# Substitutions in a minibinder for a Paenibacillus hemerythrin domain protein

The target is a hemerythrin HHE cation binding domain-containing protein from Paenibacillus.

Target sequence: MKQSTPPHMERTGEAHVTELSAAMDRLREEHEMLAGLLEEMEEQAMKVGQAENRAQAWGRLQHLRLWTIGVMQELDAHSGWEEETLFPFLASYFRLRQEPTMIPSLWMMEKEHAMAEEYVETFMREFHKLRADSPKDEMKKAAALLIQACYILKSHLAKEEQIVFPLAEQVLTDVDYLFA

Starting binder sequence: MLDDVDLEGLSPEGREFYEVAEDFEAARYERRRQRLSGDPEGAEEIERRYERAKRRILRTFARFAEELRRR

Predicted complex (target, then binder):
């Protein structure tokens, strides 16, 4: 099937292919990194409730808080790059093909990120109410909020891999065909 | 808040990240308070401090995470 090349791509077709290929490499690398960070976050959260005593639970909860702060900022940076760079490019490309829009899928993924952020924010508020002498069960309850955030975020990453990656690969394939 | 943390067991990278994370939490708290008050005085500087703290998180967390994986 024929595809029209956007006017700006005709002058720099090889440059656009290189840029998109590098973006795909970055996307895959960041997803692998984020998945690892989320697995560690979930493991740390489960270990809070498995502590032998209150002091051990408190130490684990403090480490979990630090880990979570870092993970959420890495995720924020990744999402910002997707929203500011990758998604606009894909949306522009598929608009020219008159295919169903990506808007419902992008809206759904953005909503999942917000849901996970709400769980993390609630955790931070609950953490600030706790002290070293708080009941271990209350520490466990706070950590459980992060188990939920991890579930949502892992599902979000998986959906991106199922939806966004194939669209980007289709663009690469289409461009290679045009300039082969 | 800061004086209750048990730093035993943190690597040098972990202790550095702890300090950066505490700065971020302080900036986030101040930003939330300013937004709830609606007072525009100093709002731009509060936002700049918050954004700077976020960037410091990214720089220092990578080293902390790398050290944790070596264990």

All structures and binding outcomes here are computed predictions, not measurements.

## p.Phe61Leu

Phe61, on the binder's second helix, lies against target Leu37, Trp67, Gly70, Val71 and Glu74. Leucine is predicted to reduce binding sharply relative to the parent, here the starting design. The variant cannot be placed reliably on the target. Glycine leaves room on a helix surface, which a broad ring probably covers better than leucine.

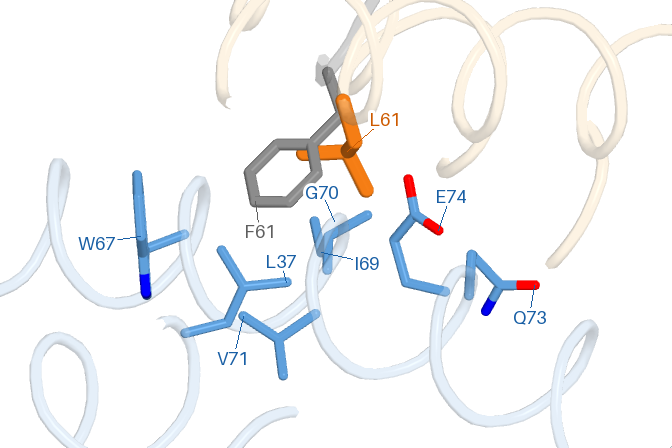
p.Phe61Leu overlaid on the parent's pose, with the old side chain gray, the new one orange and target residues, including Leu37, Trp67 and Gly70, blue. In every panel, a dashed line is a polar contact in that particular model; the description keeps to bonds found in a majority of the models.

## p.Phe64Glu

Binder Phe64, on the second helix, only grazes target Trp67. With glutamate here, predicted binding is much poorer, and no dependable pose emerges. So light a contact does not explain the loss, though a charge may be unwelcome beside the hydrophobic patch.

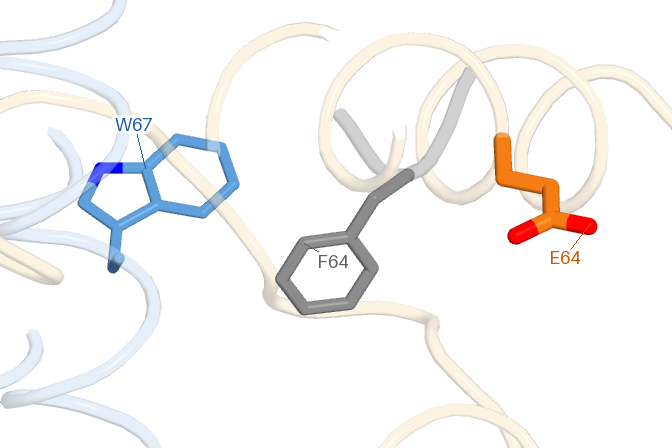
p.Phe64Glu overlaid on the parent's pose, beside target Trp67.

## p.Ile57Phe

Ile57, also on the binder's second helix, rests against target Gln73. When it becomes phenylalanine, modelled binding gets far worse. The binder's placement is uncertain, perhaps because the larger ring cannot fit between the helices.

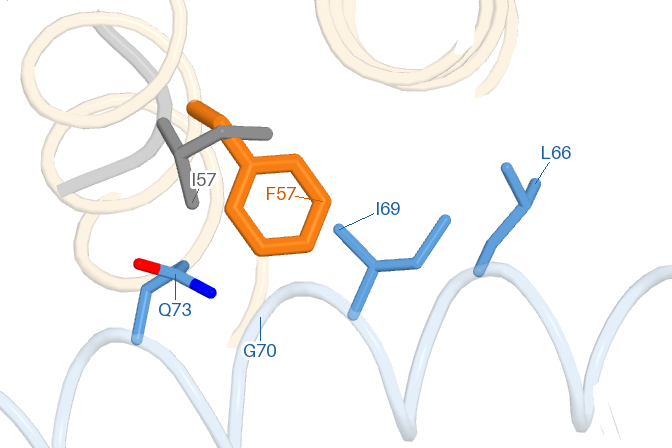
p.Ile57Phe overlaid on the parent's pose, near target Leu66, Ile69, Gly70 and Gln73.

## p.Lys54Arg

Lys54, on the binder's second helix, forms a salt bridge with target Asp76. With arginine, the binder is predicted to bind about as tightly as the parent. Arg54 gives up the bridge and leans on target Gln73, while binder Phe64 reaches target Leu66. The new packing may offset the lost charge pair.

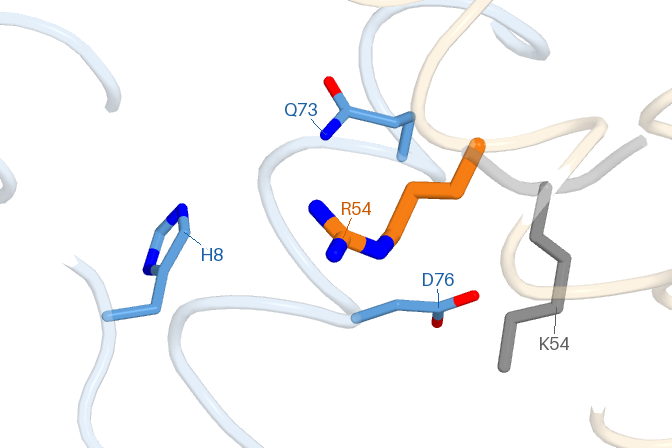
p.Lys54Arg with target His8, Gln73 and Asp76.

## p.Glu25Leu

Glu25, on the binder's first helix, lies against target Ile69. Swap in leucine and the predicted binding ends up much weaker. The binder adopts a different pose, with Leu25 against target Glu84. Leucine might seem a natural partner for isoleucine, but glutamate's charge may help specify the original orientation.

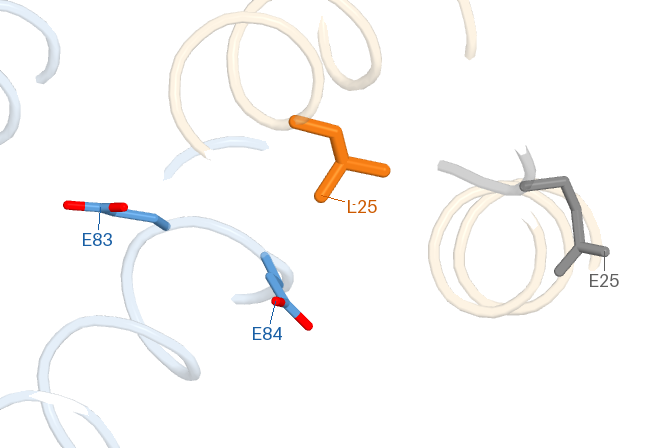
p.Glu25Leu near target Glu83 and Glu84, with the parent overlaid on the new pose.

## p.Ala65Arg

Binder Ala65, on the second helix, touches target Trp67. Arginine helps predicted binding, and this design becomes the parent. Binder Arg65 packs against target Leu37 and Trp67 and forms a salt bridge with Glu74. The pose shifts, and binder Leu68 leaves target Glu40. Arginine probably suits the site because its long stem covers hydrophobic surface while its tip reaches an acid.

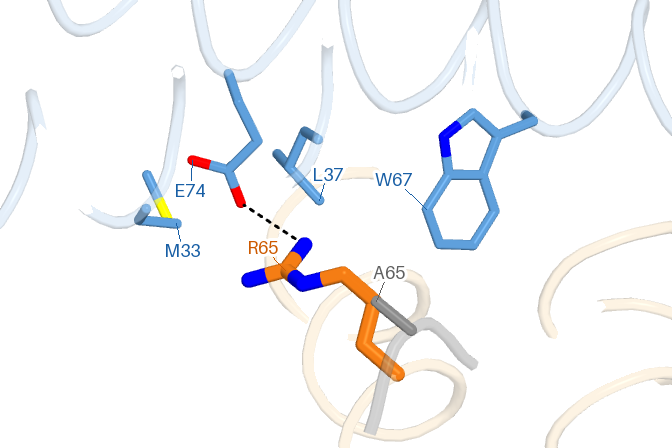
p.Ala65Arg with target Met33, Leu37, Trp67 and Glu74.

## p.Asp3Ala

Asp3, in the binder's N-terminal loop, has no lasting contact with the target. Alanine does essentially nothing to predicted binding, so the parent stays. Ala3 makes no steady contact either, suggesting that the charge is dispensable.

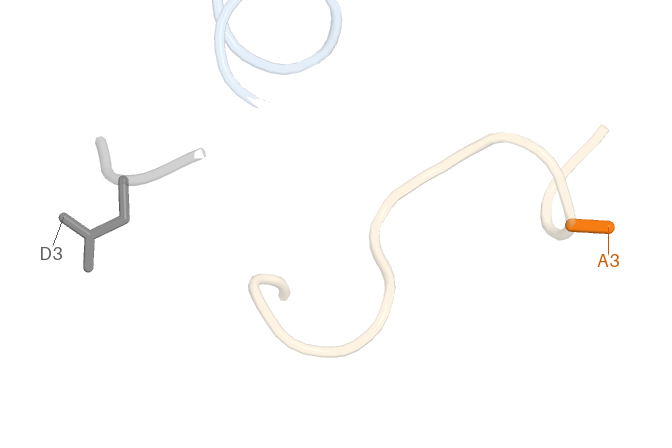
p.Asp3Ala with the parent overlaid on the new pose and no target residue close enough to draw.

## p.Leu58Ser

Leu58, on the binder's second helix, sits against target Gln73 and Glu74. If it becomes serine, binding is expected to be far poorer. Ser58 only brushes Glu74, although binder Arg65 picks up target Met33. Polar residues have nonpolar stems, and serine is probably too short to cover these.

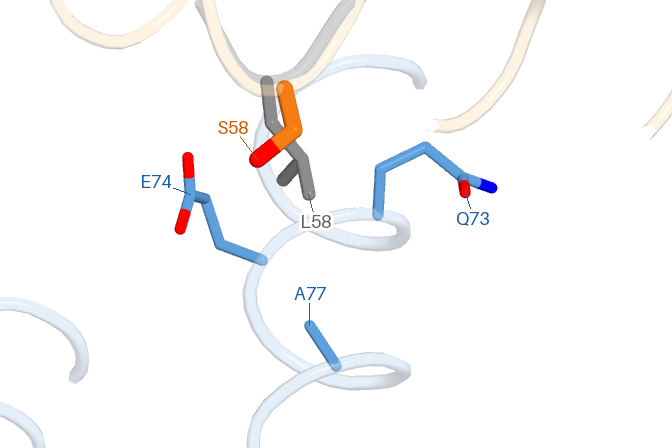
p.Leu58Ser with target Gln73, Glu74 and Ala77.

## p.Glu22Lys

Glu22, on the binder's first helix, forms a salt bridge with target Arg65. With the charge reversed, modelled binding gets much worse. Lys22 finds no steady partner and the pose shifts, likely because attraction to the target's arginine has become repulsion.

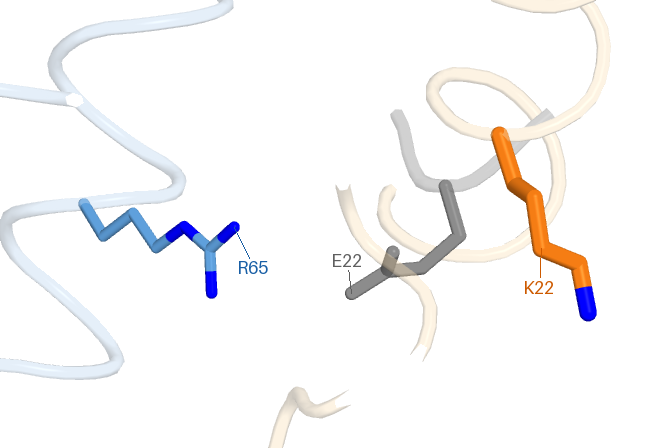
p.Glu22Lys with target Arg65.

## p.Phe61Val

In the current parent, binder Phe61 still covers target Leu37, Trp67, Gly70, Val71 and Glu74. With valine, the binder is predicted to bind far less tightly. As with leucine, no reliable pose is found, suggesting that a small branched side chain cannot fill this space.

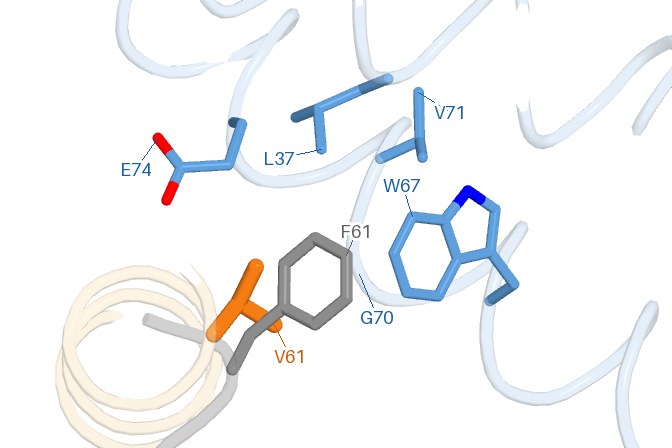
p.Phe61Val overlaid on the parent's pose, near target Leu37, Trp67, Gly70, Val71 and Glu74.

## p.Asp3Glu

Binder Asp3 remains without a regular target partner. Swap in glutamate and the design is expected to bind much like the parent, which is retained. The longer acid also makes no steady contact, so this loop position appears tolerant.

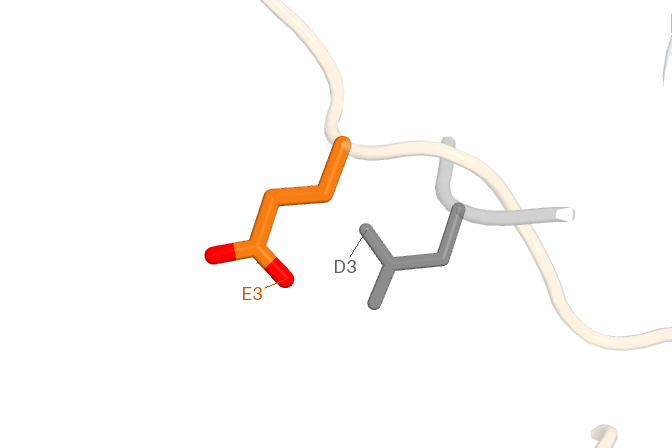
p.Asp3Glu with the parent overlaid on the new pose and no target residue within drawing range.

## p.Val5Ile

Val5, in the binder's N-terminal loop, touches target His63 and hydrogen-bonds to it through the backbone. Isoleucine helps predicted binding, and this design becomes the parent, carrying p.Ala65Arg with it. Ile5 lies against target Gln62 instead. Binder Phe17 gains target Trp67, and binder Ala21 and Glu22 gain target Leu66, so the benefit may come from better seating of the first helix.

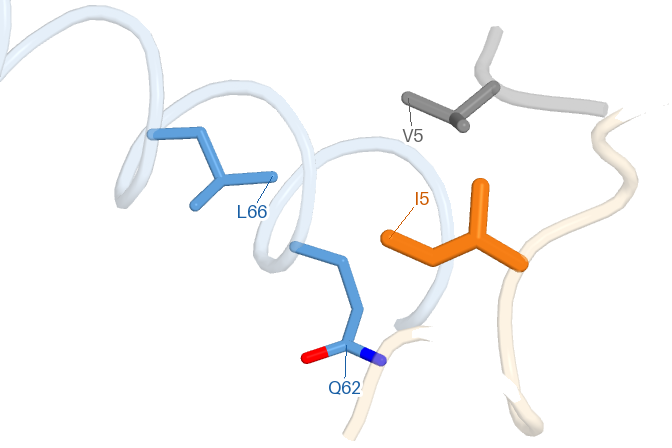
p.Val5Ile near target Gln62 and Leu66, with the parent overlaid on the new pose.

## p.Tyr18Val

Tyr18, on the binder's first helix, hydrogen-bonds to target His63 and packs against His63 and Leu66. Valine reduces predicted binding greatly. Val18 hardly reaches Leu66, and the first helix's newly gained contacts with target Leu66 and Trp67 disappear. Salt bridges from binder Glu25 and Arg28 to target Arg65 and Asp76, respectively, apparently cannot replace the ring and its hydroxyl.

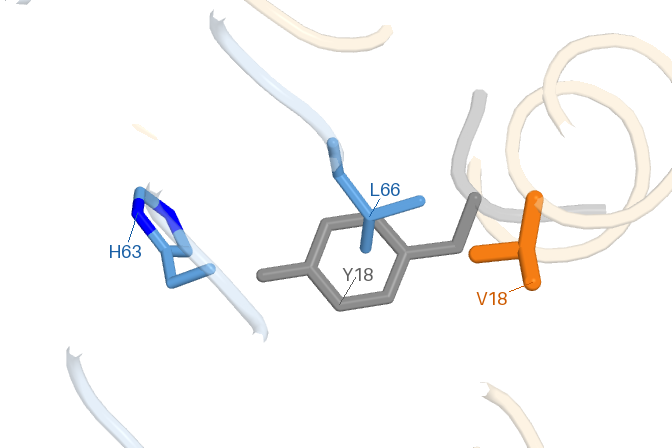
p.Tyr18Val with target His63 and Leu66.

## p.Lys54Arg in the p.Val5Ile background

Binder Lys54 still pairs with target Asp76. If arginine is introduced into this parent, binding is predicted to be poorer. Arg54 again trades the bridge for packing on target Gln73. This time binder Tyr18 also loses target His63, and binder Phe17 loses target Trp67, despite new salt bridges from binder Glu25 and Arg28. Those losses may explain why a previously neutral substitution now has a cost.

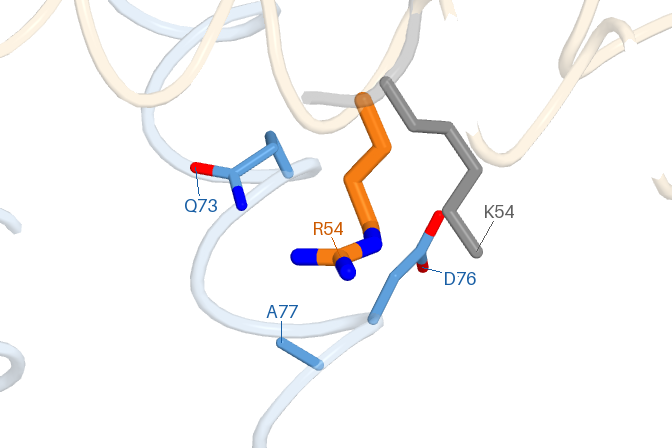
p.Lys54Arg with target Gln73, Asp76 and Ala77.

## p.Arg71Gln

Arg71, the binder's last residue, has no persistent target contact. With glutamine, modelled binding gets worse. Gln71 has no partner either, but the pose shifts: binder Leu2 meets target Ile69 and binder Asp4 meets target Phe127 and His128, while binder Ile5 leaves target Gln62 and binder Phe17 leaves target Trp67 and Gly70. The local contacts do not explain this shift.

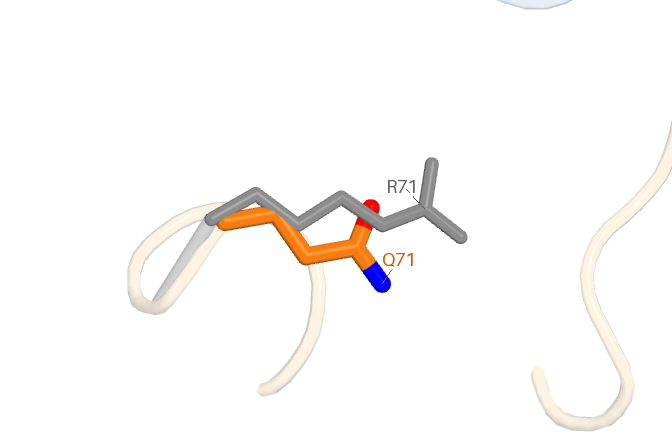
p.Arg71Gln with the parent overlaid on the new pose and no target residue near enough to show.

## p.Phe61Met

Binder Phe61 spans target Leu37, Trp67, Gly70, Val71 and Glu74. With methionine, the binder is predicted to bind less tightly. Met61 keeps these contacts except Glu74, but the pose shifts and binder Ile5 and Phe17 lose the same partners as with p.Arg71Gln. Methionine's reach may preserve more packing than leucine or valine, tested in earlier parents, without matching the flat ring.

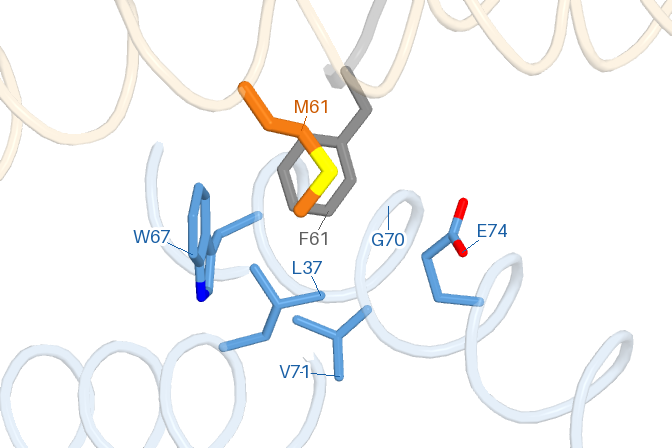
p.Phe61Met with target Leu37, Trp67, Gly70, Val71 and Glu74.

## p.Phe24Val

Phe24, on the binder's first helix, covers target Ile69 and Gln73. Swap in valine and predicted binding ends up far weaker. Val24 only skims Gln73, binder Ile5 leaves target Gln62, and binder Tyr18 loses its hydrogen bond to target His63. Valine probably lacks the bulk to support the helix, and new contacts from binder Leu2 and Ala21 do not appear to compensate.

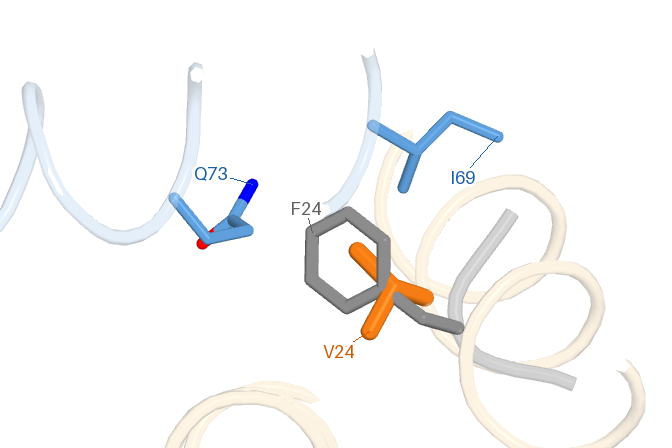
p.Phe24Val with target Ile69 and Gln73.

## p.Gly9Val

Gly9, in the loop before the binder's first helix, makes no steady target contact. Valine hurts predicted binding. Val9 meets target Trp58, Gly59 and Gln62, but the pose shifts, and binder Ile5 and Phe17 lose the same partners as with p.Arg71Gln. The loop may need glycine's flexibility, although a similar shift after unrelated substitutions makes that explanation tentative.

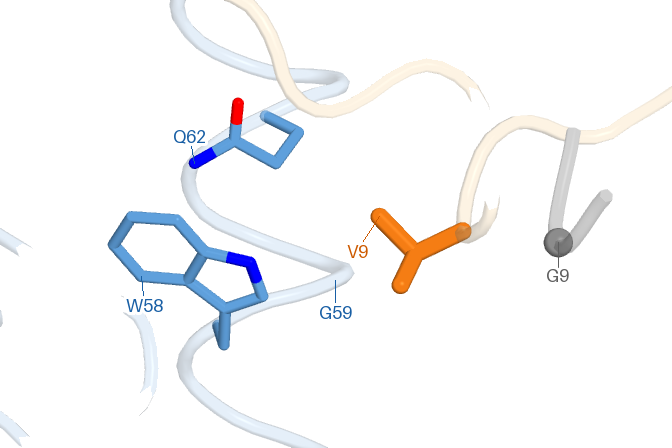
p.Gly9Val near target Trp58, Gly59 and Gln62, with the parent overlaid on the new pose.

## The resulting design and what the target favors

The best design carries p.Val5Ile and p.Ala65Arg. It has a confidently modelled interface and is predicted to bind far better than the starting design.

Final binder sequence: MLDDIDLEGLSPEGREFYEVAEDFEAARYERRRQRLSGDPEGAEEIERRYERAKRRILRTFARFREELRRR

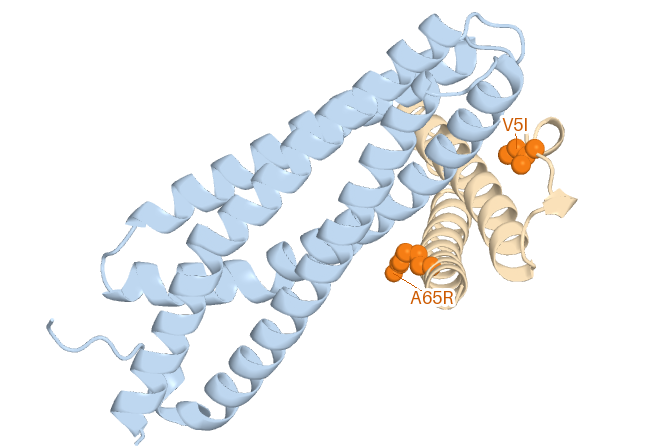
The final complex, with the target pale blue, the binder pale orange and the side chains changed by p.Val5Ile and p.Ala65Arg as orange spheres.

The predictions favor broad hydrophobic cover of the target helix running from Gln62 to Glu74. On the binder's second helix, that means an aromatic Phe61 over target Trp67, Gly70 and Val71, with Ile57 and Leu58 against target Gln73 and Phe64 beside target Trp67. On the first helix, binder Phe17 covers target Leu66, Trp67 and Gly70, binder Phe24 covers target Ile69 and Gln73, and binder Tyr18 offers both a ring and a hydrogen bond to target His63. In the loop, isoleucine is preferred to valine at binder position 5.

Around this patch, the predictions favor complementary charges: binder Glu22 with target Arg65, binder Lys54 with target Asp76, and binder Arg65 with target Glu74.

They disfavor smaller side chains at binder positions 18, 24, 58 and 61, a ring at 57, an acid at 64, a positive charge at 22 and leucine at 25. Binder position 3 tolerates change, but Gly9 and Arg71 are best kept despite having no steady contacts. New contacts are a poor trade in these models when they come with the first helix losing its hold on target His63, Trp67 or Gly70.